The target is a DUF3019 domain-containing protein from Bowmanella, possibly a single domain of it: MLLLGFATNANQAPAQLLVSPDTCVTINKGRTCYTQVSIEWHLPQTGDYCLFLAGLSEPLACWQNRQQGNWQFEFSSSTSTTLLLKQGNEVLLSQEIQVNWVYESQRRKRNWRLF

The starting binder is a nanobody of 119 residues: QVKLQESGGGLVQPGGSLRLSCASSVPVSSLALIGWYRQAPGKQRELVAGINSRGRIIYADSVKGRFTISRDDAKNTVFLQMNSLTTEDTAVYYCNALLEEGGDYDKYWGQGTQVTVSS

Structure prediction before any mutation:
Amino acid sequence: MLLLGFATNANQAPAQLLVSPDTCVTINKGRTCYTQVSIEWHLPQTGDYCLFLAGLSEPLACWQNRQQGNWQFEFSSSTSTTLLLKQGNEVLLSQEIQVNWVYESQRRKRNWRLF
Amino acid sequence: QVKLQESGGGLVQPGGSLRLSCASSVPVSSLALIGWYRQAPGKQRELVAGINSRGRIIYADSVKGRFTISRDDAKNTVFLQMNSLTTEDTAVYYCNALLEEGGDYDKYWGQGTQVTVSS
Repeated sequence: MLLLGFATNANQAPAQLLVSPDTCVTINKGRTCYTQVSIEWHLPQTGDYCLFLAGLSEPLACWQNRQQGNWQFEFSSSTSTTLLLKQGNEVLLSQEIQVNWVYESQRRKRNWRLF
Repeated sequence: QVKLQESGGGLVQPGGSLRLSCASSVPVSSLALIGWYRQAPGKQRELVAGINSRGRIIYADSVKGRFTISRDDAKNTVFLQMNSLTTEDTAVYYCNALLEEGGDYDKYWGQGTQVTVSS
């Protein structure tokens, strides 16, 4: 009779890692792209979680006894990079920040001779 | 290099079931994360389900209770059992794997398999 109000609220948070923006655009391929990134995450279980950029050993942020969180940071990279939400060493969620560019071609031309 | 090959997509009536398979060229137990994403026309790609190297499973809320992810380590294959399908489940379903080597992570995508739910 009154089951609706109690059983559903704590377990209804979607499991997801949201990234905004999920794309960083630079002028030319290979240049470092800079953007402010906002993160929001949700998991069905309360626990201790840390957010990482792949390739870095230090977490961007950690939360204790939580099932959701948010964070903002300055992203800087010349290549697309993976975000990871971990519990201990276990990866639970991942998302990418794409690095795109406006101009394709390199200005200085290289050799295409290898032999 | 990880190669992923999806199969099992198709046309099904609402309320029906499908089972997707994703064969991996490397042991699935060695991947940091493997799972399923989907993309409907005009929408962003979204997580459906994932399973990590320790066997922990995560589902999107929209599929929880209807979809089941599983893996068969002997076959290097991940499955998605999809029950009680609705037209909202119509999308291309992609397998995705996350490989960890020396603190770096690389993502690999399959080609996708179409799932169409229509009467």

The site consists mostly of strands, centered on the target's stretch from Glu90 to Glu96, where acidic residues flank the hydrophobic Val91, Leu92 and Leu93. The binder's CDR2 loop gathers Asn52, Arg54 and Arg56 around target Glu90, and Leu33 of CDR1 rests on target Leu93. CDR3 contributes Leu98, Tyr105 and Lys107. All structures and effects on binding described here are computed estimates, and none has been tested by experiment. Each step mutates the baseline, the best design so far, which at first is the starting nanobody.

Step 1 combines S30N in CDR1 with R56L in CDR2 and is predicted to impair binding severely. Binder Ser30 has no steady contact, whereas Arg56 forms a salt bridge with target Glu90, hydrogen bonds to Gln87 and lies against Leu92. Leucine cannot make the polar interactions, a plausible cost, but the variant has no reliably modeled complex in which to check this.

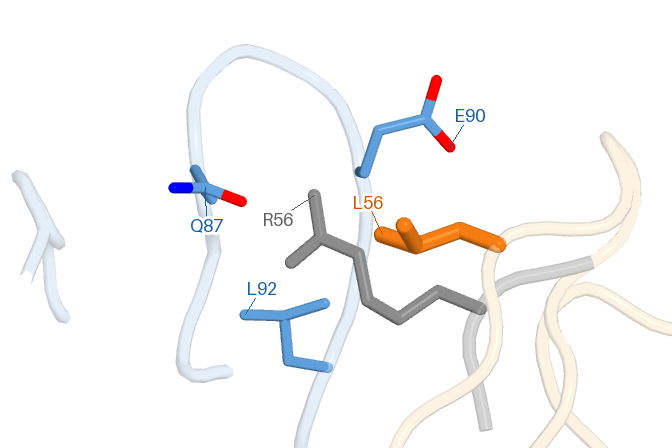
R56L beside target Gln87, Glu90 and Leu92, with the old side chain in gray, the new one in orange and target residues in blue. In every panel, a dashed line is a polar contact in that particular model; the discussion ignores those that don't recur across predictions.

Step 2 pairs R56L with its neighbor I57A and gives a much poorer predicted binder, with no dependable placement on the target. Binder Ile57, like Ser30, lacks a steady contact. Suspicion therefore falls on the shared mutation, R56L, at least in these surroundings.

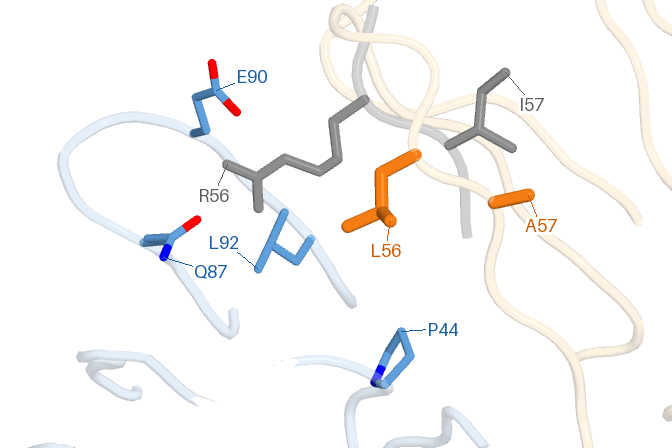
R56L and I57A with target Pro44, Gln87, Glu90 and Leu92.

In step 3, R54N in CDR2 and K107Y in CDR3 are predicted to impair binding. Binder Asn54 replaces the salt bridge to target Glu90 with a hydrogen bond. Tyr107 keeps the lysine's hydrogen bond to target Ser94, lies against Thr82, Ser94 and Gln95, and bonds to the strand's backbone, but gives up Glu96. Added contacts need not make a better interface, and these do not reveal which mutation is responsible.

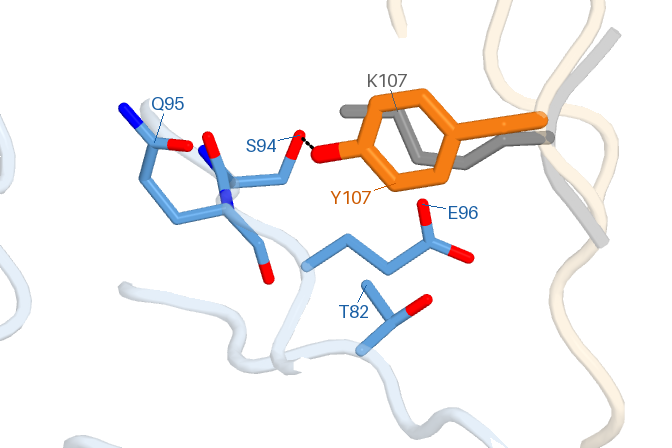
K107Y with target Thr82, Ser94, Gln95 and Glu96.

Step 4 makes L98F alone, and predicted binding falls sharply. In the baseline, this CDR3 leucine sits against target Ser94. The variant cannot be placed with confidence, so it is only an inference that a larger, rigid ring fits poorly against the strand.

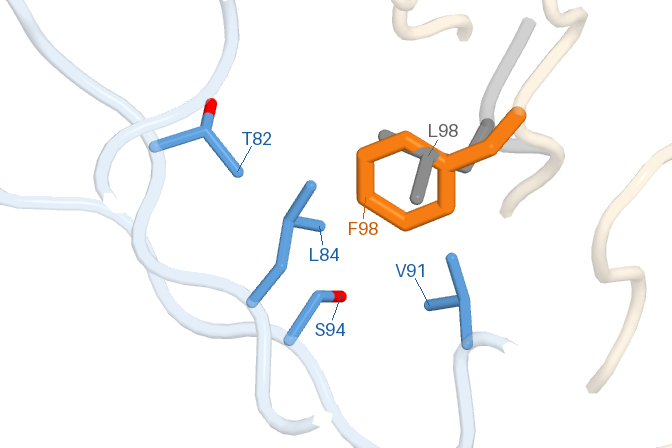
L98F with target Thr82, Leu84, Val91 and Ser94.

Step 5, L33P, yields a far poorer predicted binder. Binder Leu33 makes a hydrophobic contact with target Leu93, and with proline no convincing complex emerges. Proline shortens the side chain, removes the backbone NH and restricts the backbone's angles, any of which could disturb CDR1.

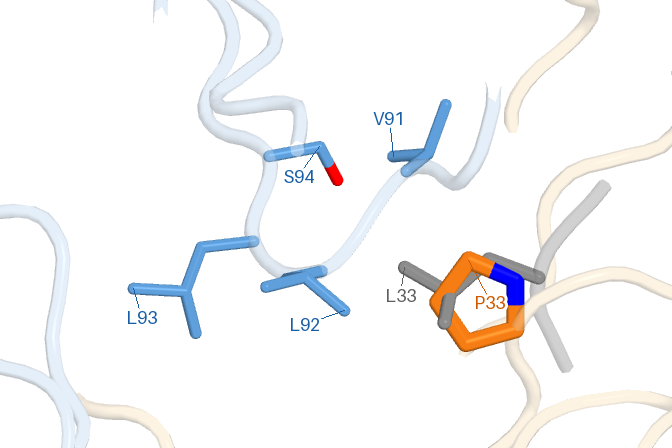
L33P beside target Val91, Leu92, Leu93 and Ser94.

Step 6 joins R56L to K107L and is predicted to weaken binding greatly. Binder Lys107 hydrogen bonds to target Ser94 and leans on Glu96, while Arg56 pairs with Glu90. The leucines remove positive charge near both acidic ends of the stretch, which may be why the binder's position becomes uncertain.

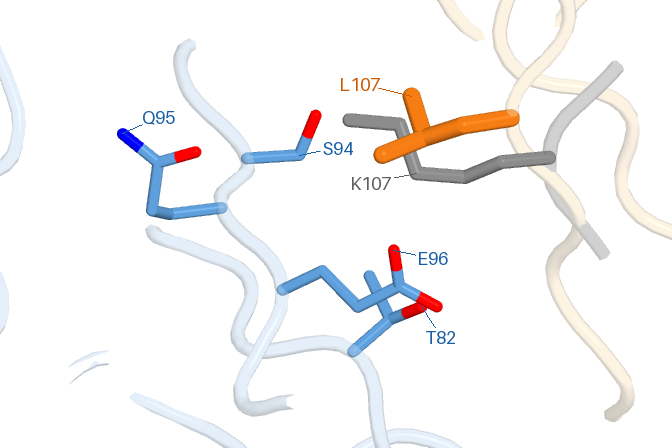
K107L with target Thr82, Ser94, Gln95 and Glu96.

With N52G and L98Y, step 7 produces a much poorer predicted binder. Glycine has no side chain to replace the hydrogen bonds from binder Asn52 to target Glu90 and the Val91 backbone. Tyrosine brings a ring to position 98, as phenylalanine did. Either could account for the lack of a well-defined complex.

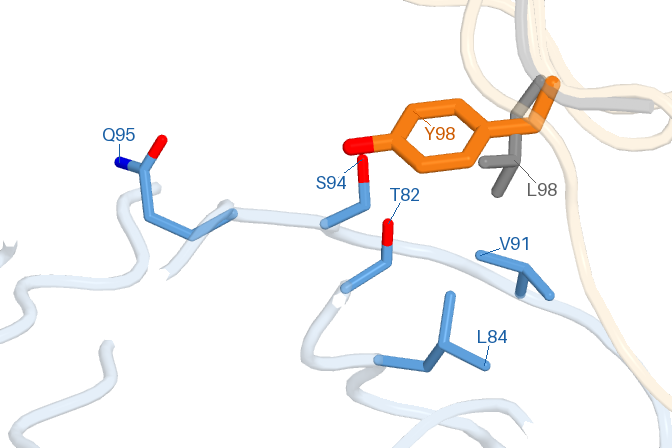
L98Y, overlaid on the baseline pose, with target Thr82, Leu84, Val91, Ser94 and Gln95.

Step 8 introduces R56I by itself, which is predicted to impair binding severely. No trustworthy pose remains, but here the effect belongs to one position. With the rest of the starting loop unchanged, an aliphatic side chain apparently cannot make up for the arginine's bonds to target Gln87 and Glu90.

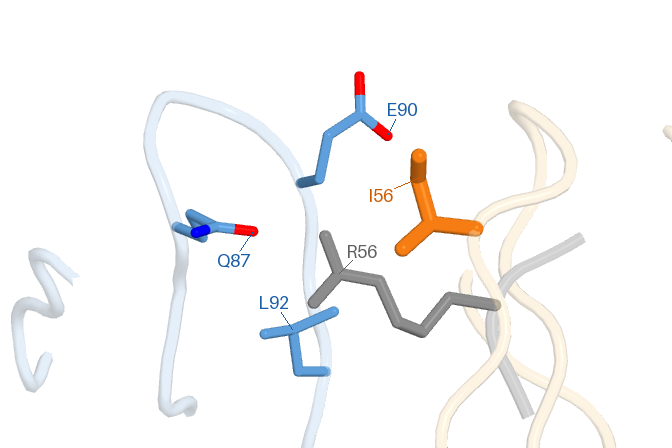
R56I with target Gln87, Glu90 and Leu92.

In step 9, N52D makes a far poorer predicted binder. Aspartate has nearly the shape of asparagine, but its charged side chain cannot donate hydrogen bonds to target Glu90 or the Val91 backbone. It would also be expected to repel Glu90, although the modeled complex is too uncertain to show this.

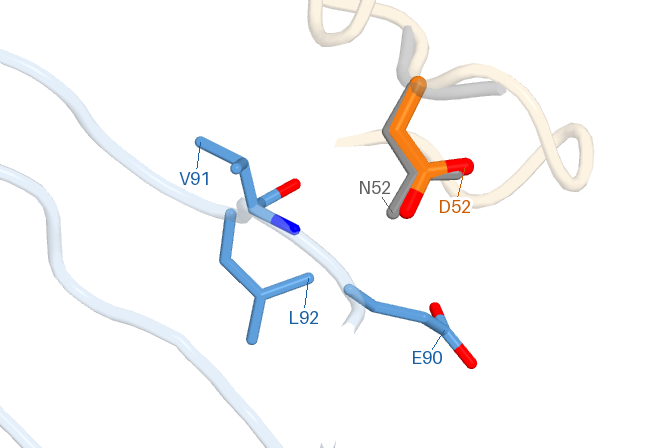
N52D, overlaid on the baseline pose, with target Glu90, Val91 and Leu92.

Step 10 changes all three CDRs through L33M, R54L and Y105F, and predicted binding is strongly impaired. Binder Tyr105 lies against target Ala54, Leu84 and Val91 and hydrogen bonds to Lys86. Phenylalanine keeps the ring but lacks the hydroxyl. The other mutations remove a salt bridge to target Glu90 and alter the partner of Leu93. No reliable pose results, and the effects cannot be separated.

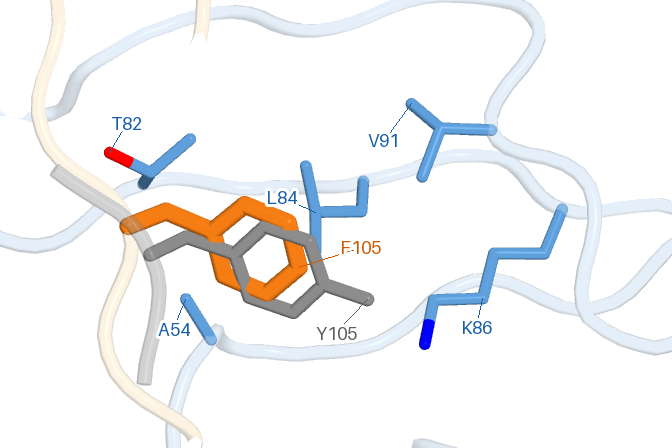
Y105F with target Ala54, Thr82, Leu84, Lys86 and Val91.

Step 11, R54Y with R56T, leaves predicted binding about the same. Binder Tyr54 stays against target Glu90, Thr56 hydrogen bonds to Glu90 and retains the contact with Leu92, and Ile58 settles onto target Pro44. The arginines' salt bridges thus seem replaceable when other contacts stand in for them. The baseline does not change.

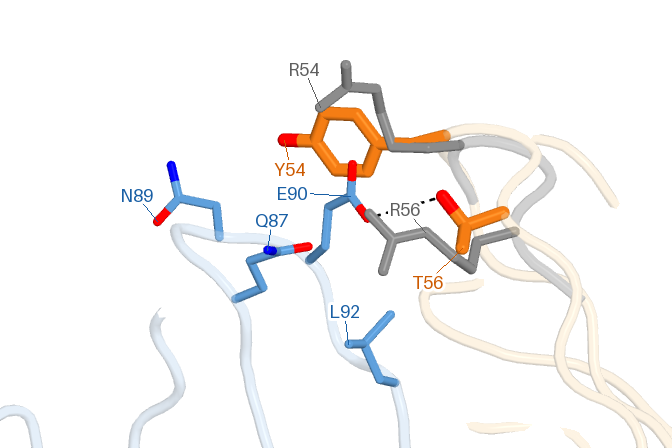
R54Y and R56T with target Gln87, Asn89, Glu90 and Leu92.

Step 12 brings together R56Y, Y59F and L98I and is predicted to impair binding greatly. The binder loses the Arg56 charge near target Glu90, the hydroxyl of Tyr59, a residue that only grazes target Ala15, and the leucine shape that fits against Ser94. The resulting model is too uncertain to single out a cause.

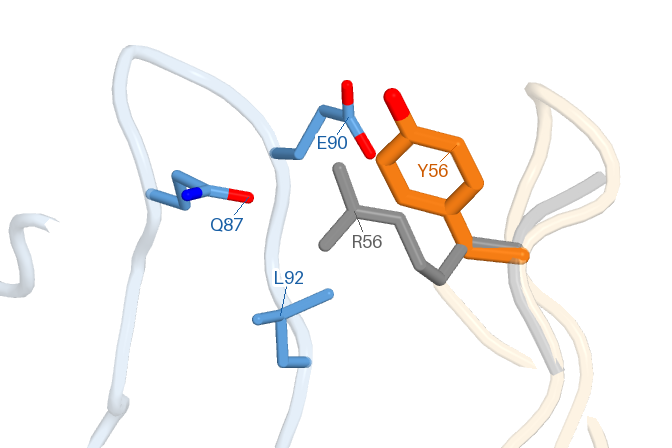
R56Y, overlaid on the baseline pose, with target Gln87, Glu90 and Leu92.

In step 13, R54A has essentially no effect on predicted binding. Alanine still touches target Glu90 but cannot form a salt bridge, so that interaction of binder Arg54 appears to contribute little. Charge pairs often gain little more than they pay to shed water. The mutation is not kept.

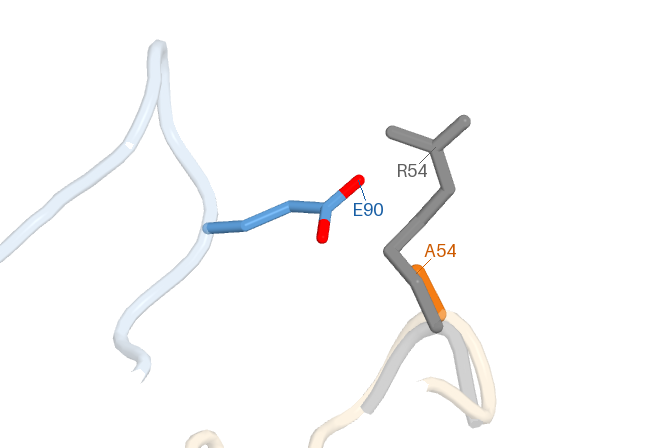
R54A beside target Glu90.

Step 14, comprising L33W, R56Y and Y105L, gives a much poorer predicted binder. It puts a bulky ring where binder Leu33 meets target Leu93, removes the Arg56 salt bridge, and takes away the tyrosine that bonds to target Lys86. With no credible complex to inspect, each remains a possible cause.

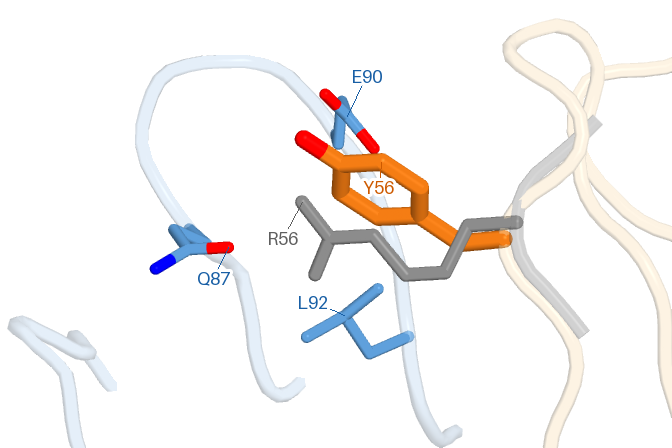
R56Y, superimposed on the baseline pose, near target Gln87, Glu90 and Leu92.

Step 15 combines R56L with I58Q, both in CDR2, and is predicted to improve binding greatly. The pose shifts, and binder Leu56 nestles among target Ala15, Pro44, Leu92 and Leu93, a nonpolar patch well suited to leucine. Where Ile58 only brushed the target, Gln58 lies against Gln16 and Leu93 and hydrogen bonds to the backbone of Leu17 and Ser94. Binder Ala32, Leu33 and Gln44 gain contacts with target Val91, Ser94 and Thr23, respectively, while the hydrogen bonds from Asn52 to Glu90 and from Lys107 to Ser94 disappear.

R56L fared badly with its earlier partners, which suggests that Gln58 anchors a pose in which leucine is useful. I58Q is not tested alone, however, so the credit belongs to the pair. Both enter the baseline.

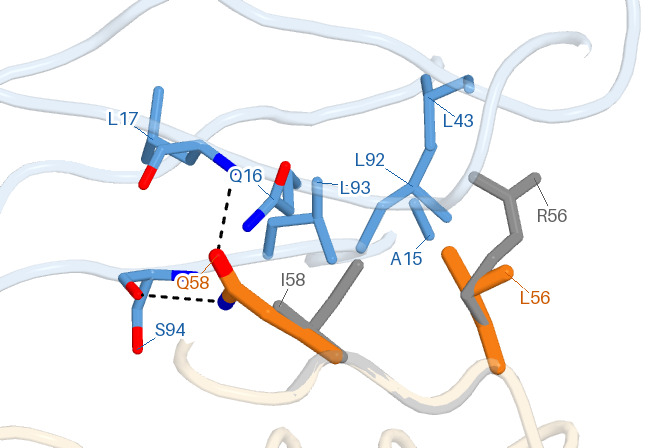
R56L and I58Q, with the binders superimposed, near target Ala15, Gln16, Leu17, Leu92, Leu93 and Ser94.

Step 16 applies L33G, L56M and I57F to this baseline, and predicted binding drops steeply. Glycine removes the side chain with which binder Leu33 now meets target Val91, Leu93 and Ser94. Methionine offers the nonpolar patch a more flexible partner, and phenylalanine enlarges a residue that scarcely reaches target Ala15. The variant has no dependable pose, and the cause stays open.

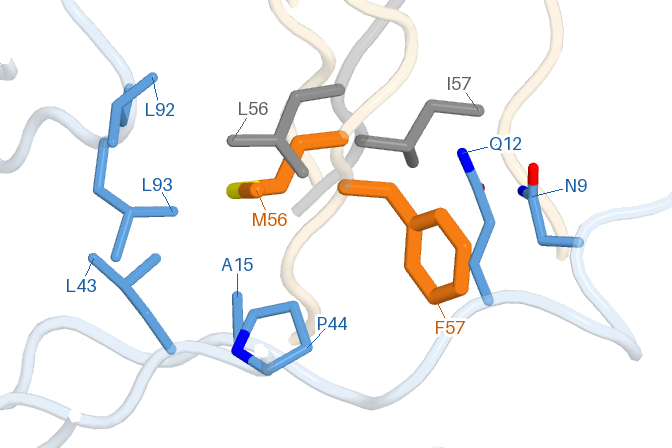
L56M and I57F with target Ala15, Leu43, Pro44, Leu92 and Leu93.

In step 17, S53K, G102D and K107A together make a better predicted binder. None of the new side chains has a steady target contact. Binder Ser53 in CDR2 had only skimmed target Glu90, Gly102 in CDR3 had no lasting partner, and Lys107, in the shifted pose, had a hydrogen bond to target Thr82 and a salt bridge with Glu96.

Now the binder's framework Tyr37 lies against Glu96 and bonds to its backbone, and Leu98 reaches Thr82, although Leu33 loses touch with target Val91 and Ser94. Removing the lysine may let its neighbors approach, but no variant isolates that effect. All three mutations are carried forward.

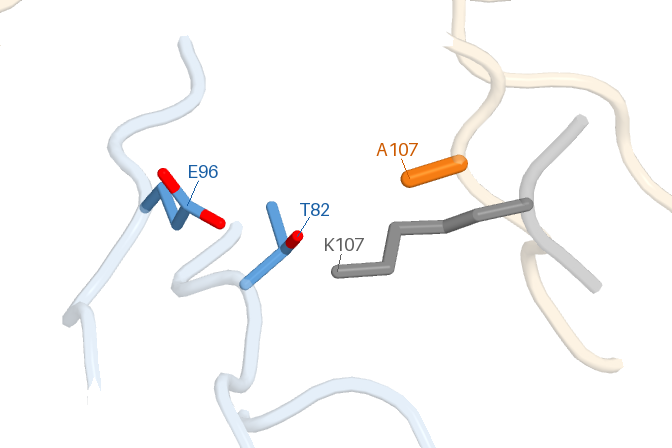
K107A with target Thr82 and Glu96.

Step 18 makes the single mutation L33T, which is predicted to improve binding. This CDR1 position exchanges a hydrophobic contact with target Leu93 for a hydrogen bond to Ser94, while binder Leu56 renews its contact with Leu93. A small hydroxyl-bearing side chain plausibly suits the serine, with Leu56 covering the nonpolar surface nearby. Thr33 joins the baseline.

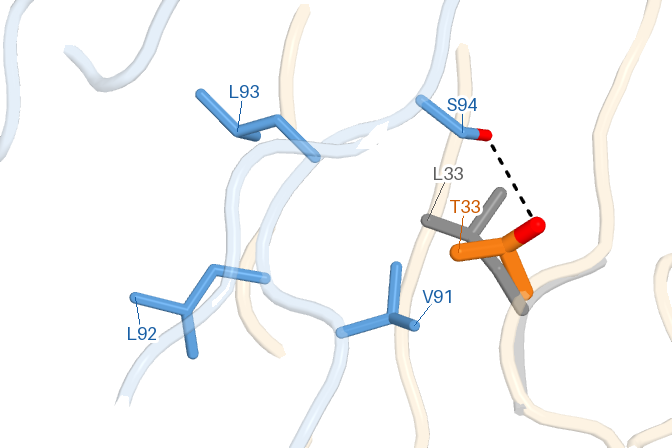
L33T beside target Val91, Leu92, Leu93 and Ser94.

Step 19, L56T with D104G, gives a poorer predicted binder. Thr56 makes only glancing contact with target Ala15, Leu92 and Leu93, which leucine had covered. In CDR3, Asp104 had rested on target Gly55 and bonded to its backbone, whereas Gly104 merely brushes Ala54. Both smaller residues give up contacts, so either may be responsible, and neither is kept.

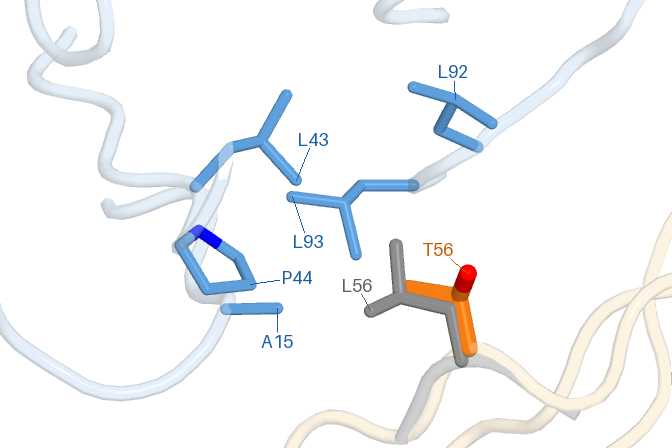
L56T with target Ala15, Leu43, Pro44, Leu92 and Leu93.

The best design is therefore that of step 18, carrying L33T, S53K, R56L, I58Q, G102D and K107A. It is a far better predicted binder than the starting nanobody, and its interface is modeled with confidence.

Its sequence is: QVKLQESGGGLVQPGGSLRLSCASSVPVSSLATIGWYRQAPGKQRELVAGINKRGLIQYADSVKGRFTISRDDAKNTVFLQMNSLTTEDTAVYYCNALLEEDGDYDAYWGQGTQVTVSS

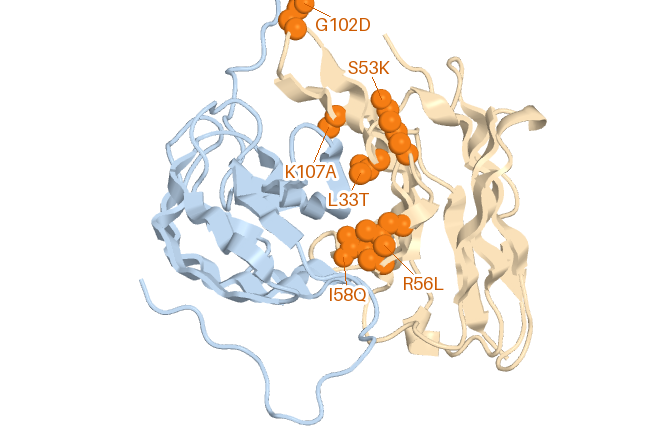
The whole final complex, with the target in pale blue, the binder in pale orange and the side chains that differ from the start as orange spheres.

For this target, the predictions favor a binder that covers the nonpolar patch and hydrogen bonds to the strands beside it. The central pair is leucine at position 56, against target Ala15, Pro44, Leu92 and Leu93, and glutamine at 58, reaching the backbone of Leu17 and Ser94. In that setting, threonine at 33 is favored as a partner for target Ser94. The best model also keeps the binder's Asn52 amide on the Val91 backbone, Leu98 against Thr82, Asp104 on Gly55, and Tyr105 against Leu84 and Val91 with a bond to Lys86. Framework Tyr37 and Arg45 engage target Glu96, and a small residue at 107 is compatible with this arrangement.

Positive charge is not required wherever the target is acidic: the binder's Arg54 appears dispensable, at least in the starting pose. The predictions disfavor proline at 33, aspartate at 52, an aromatic ring at 98, and leucine or isoleucine at 56 without the accompanying change at 58. Glycine or larger residues at 33 and replacements of Tyr105 also merit caution, although the evidence against them comes only from combined mutations.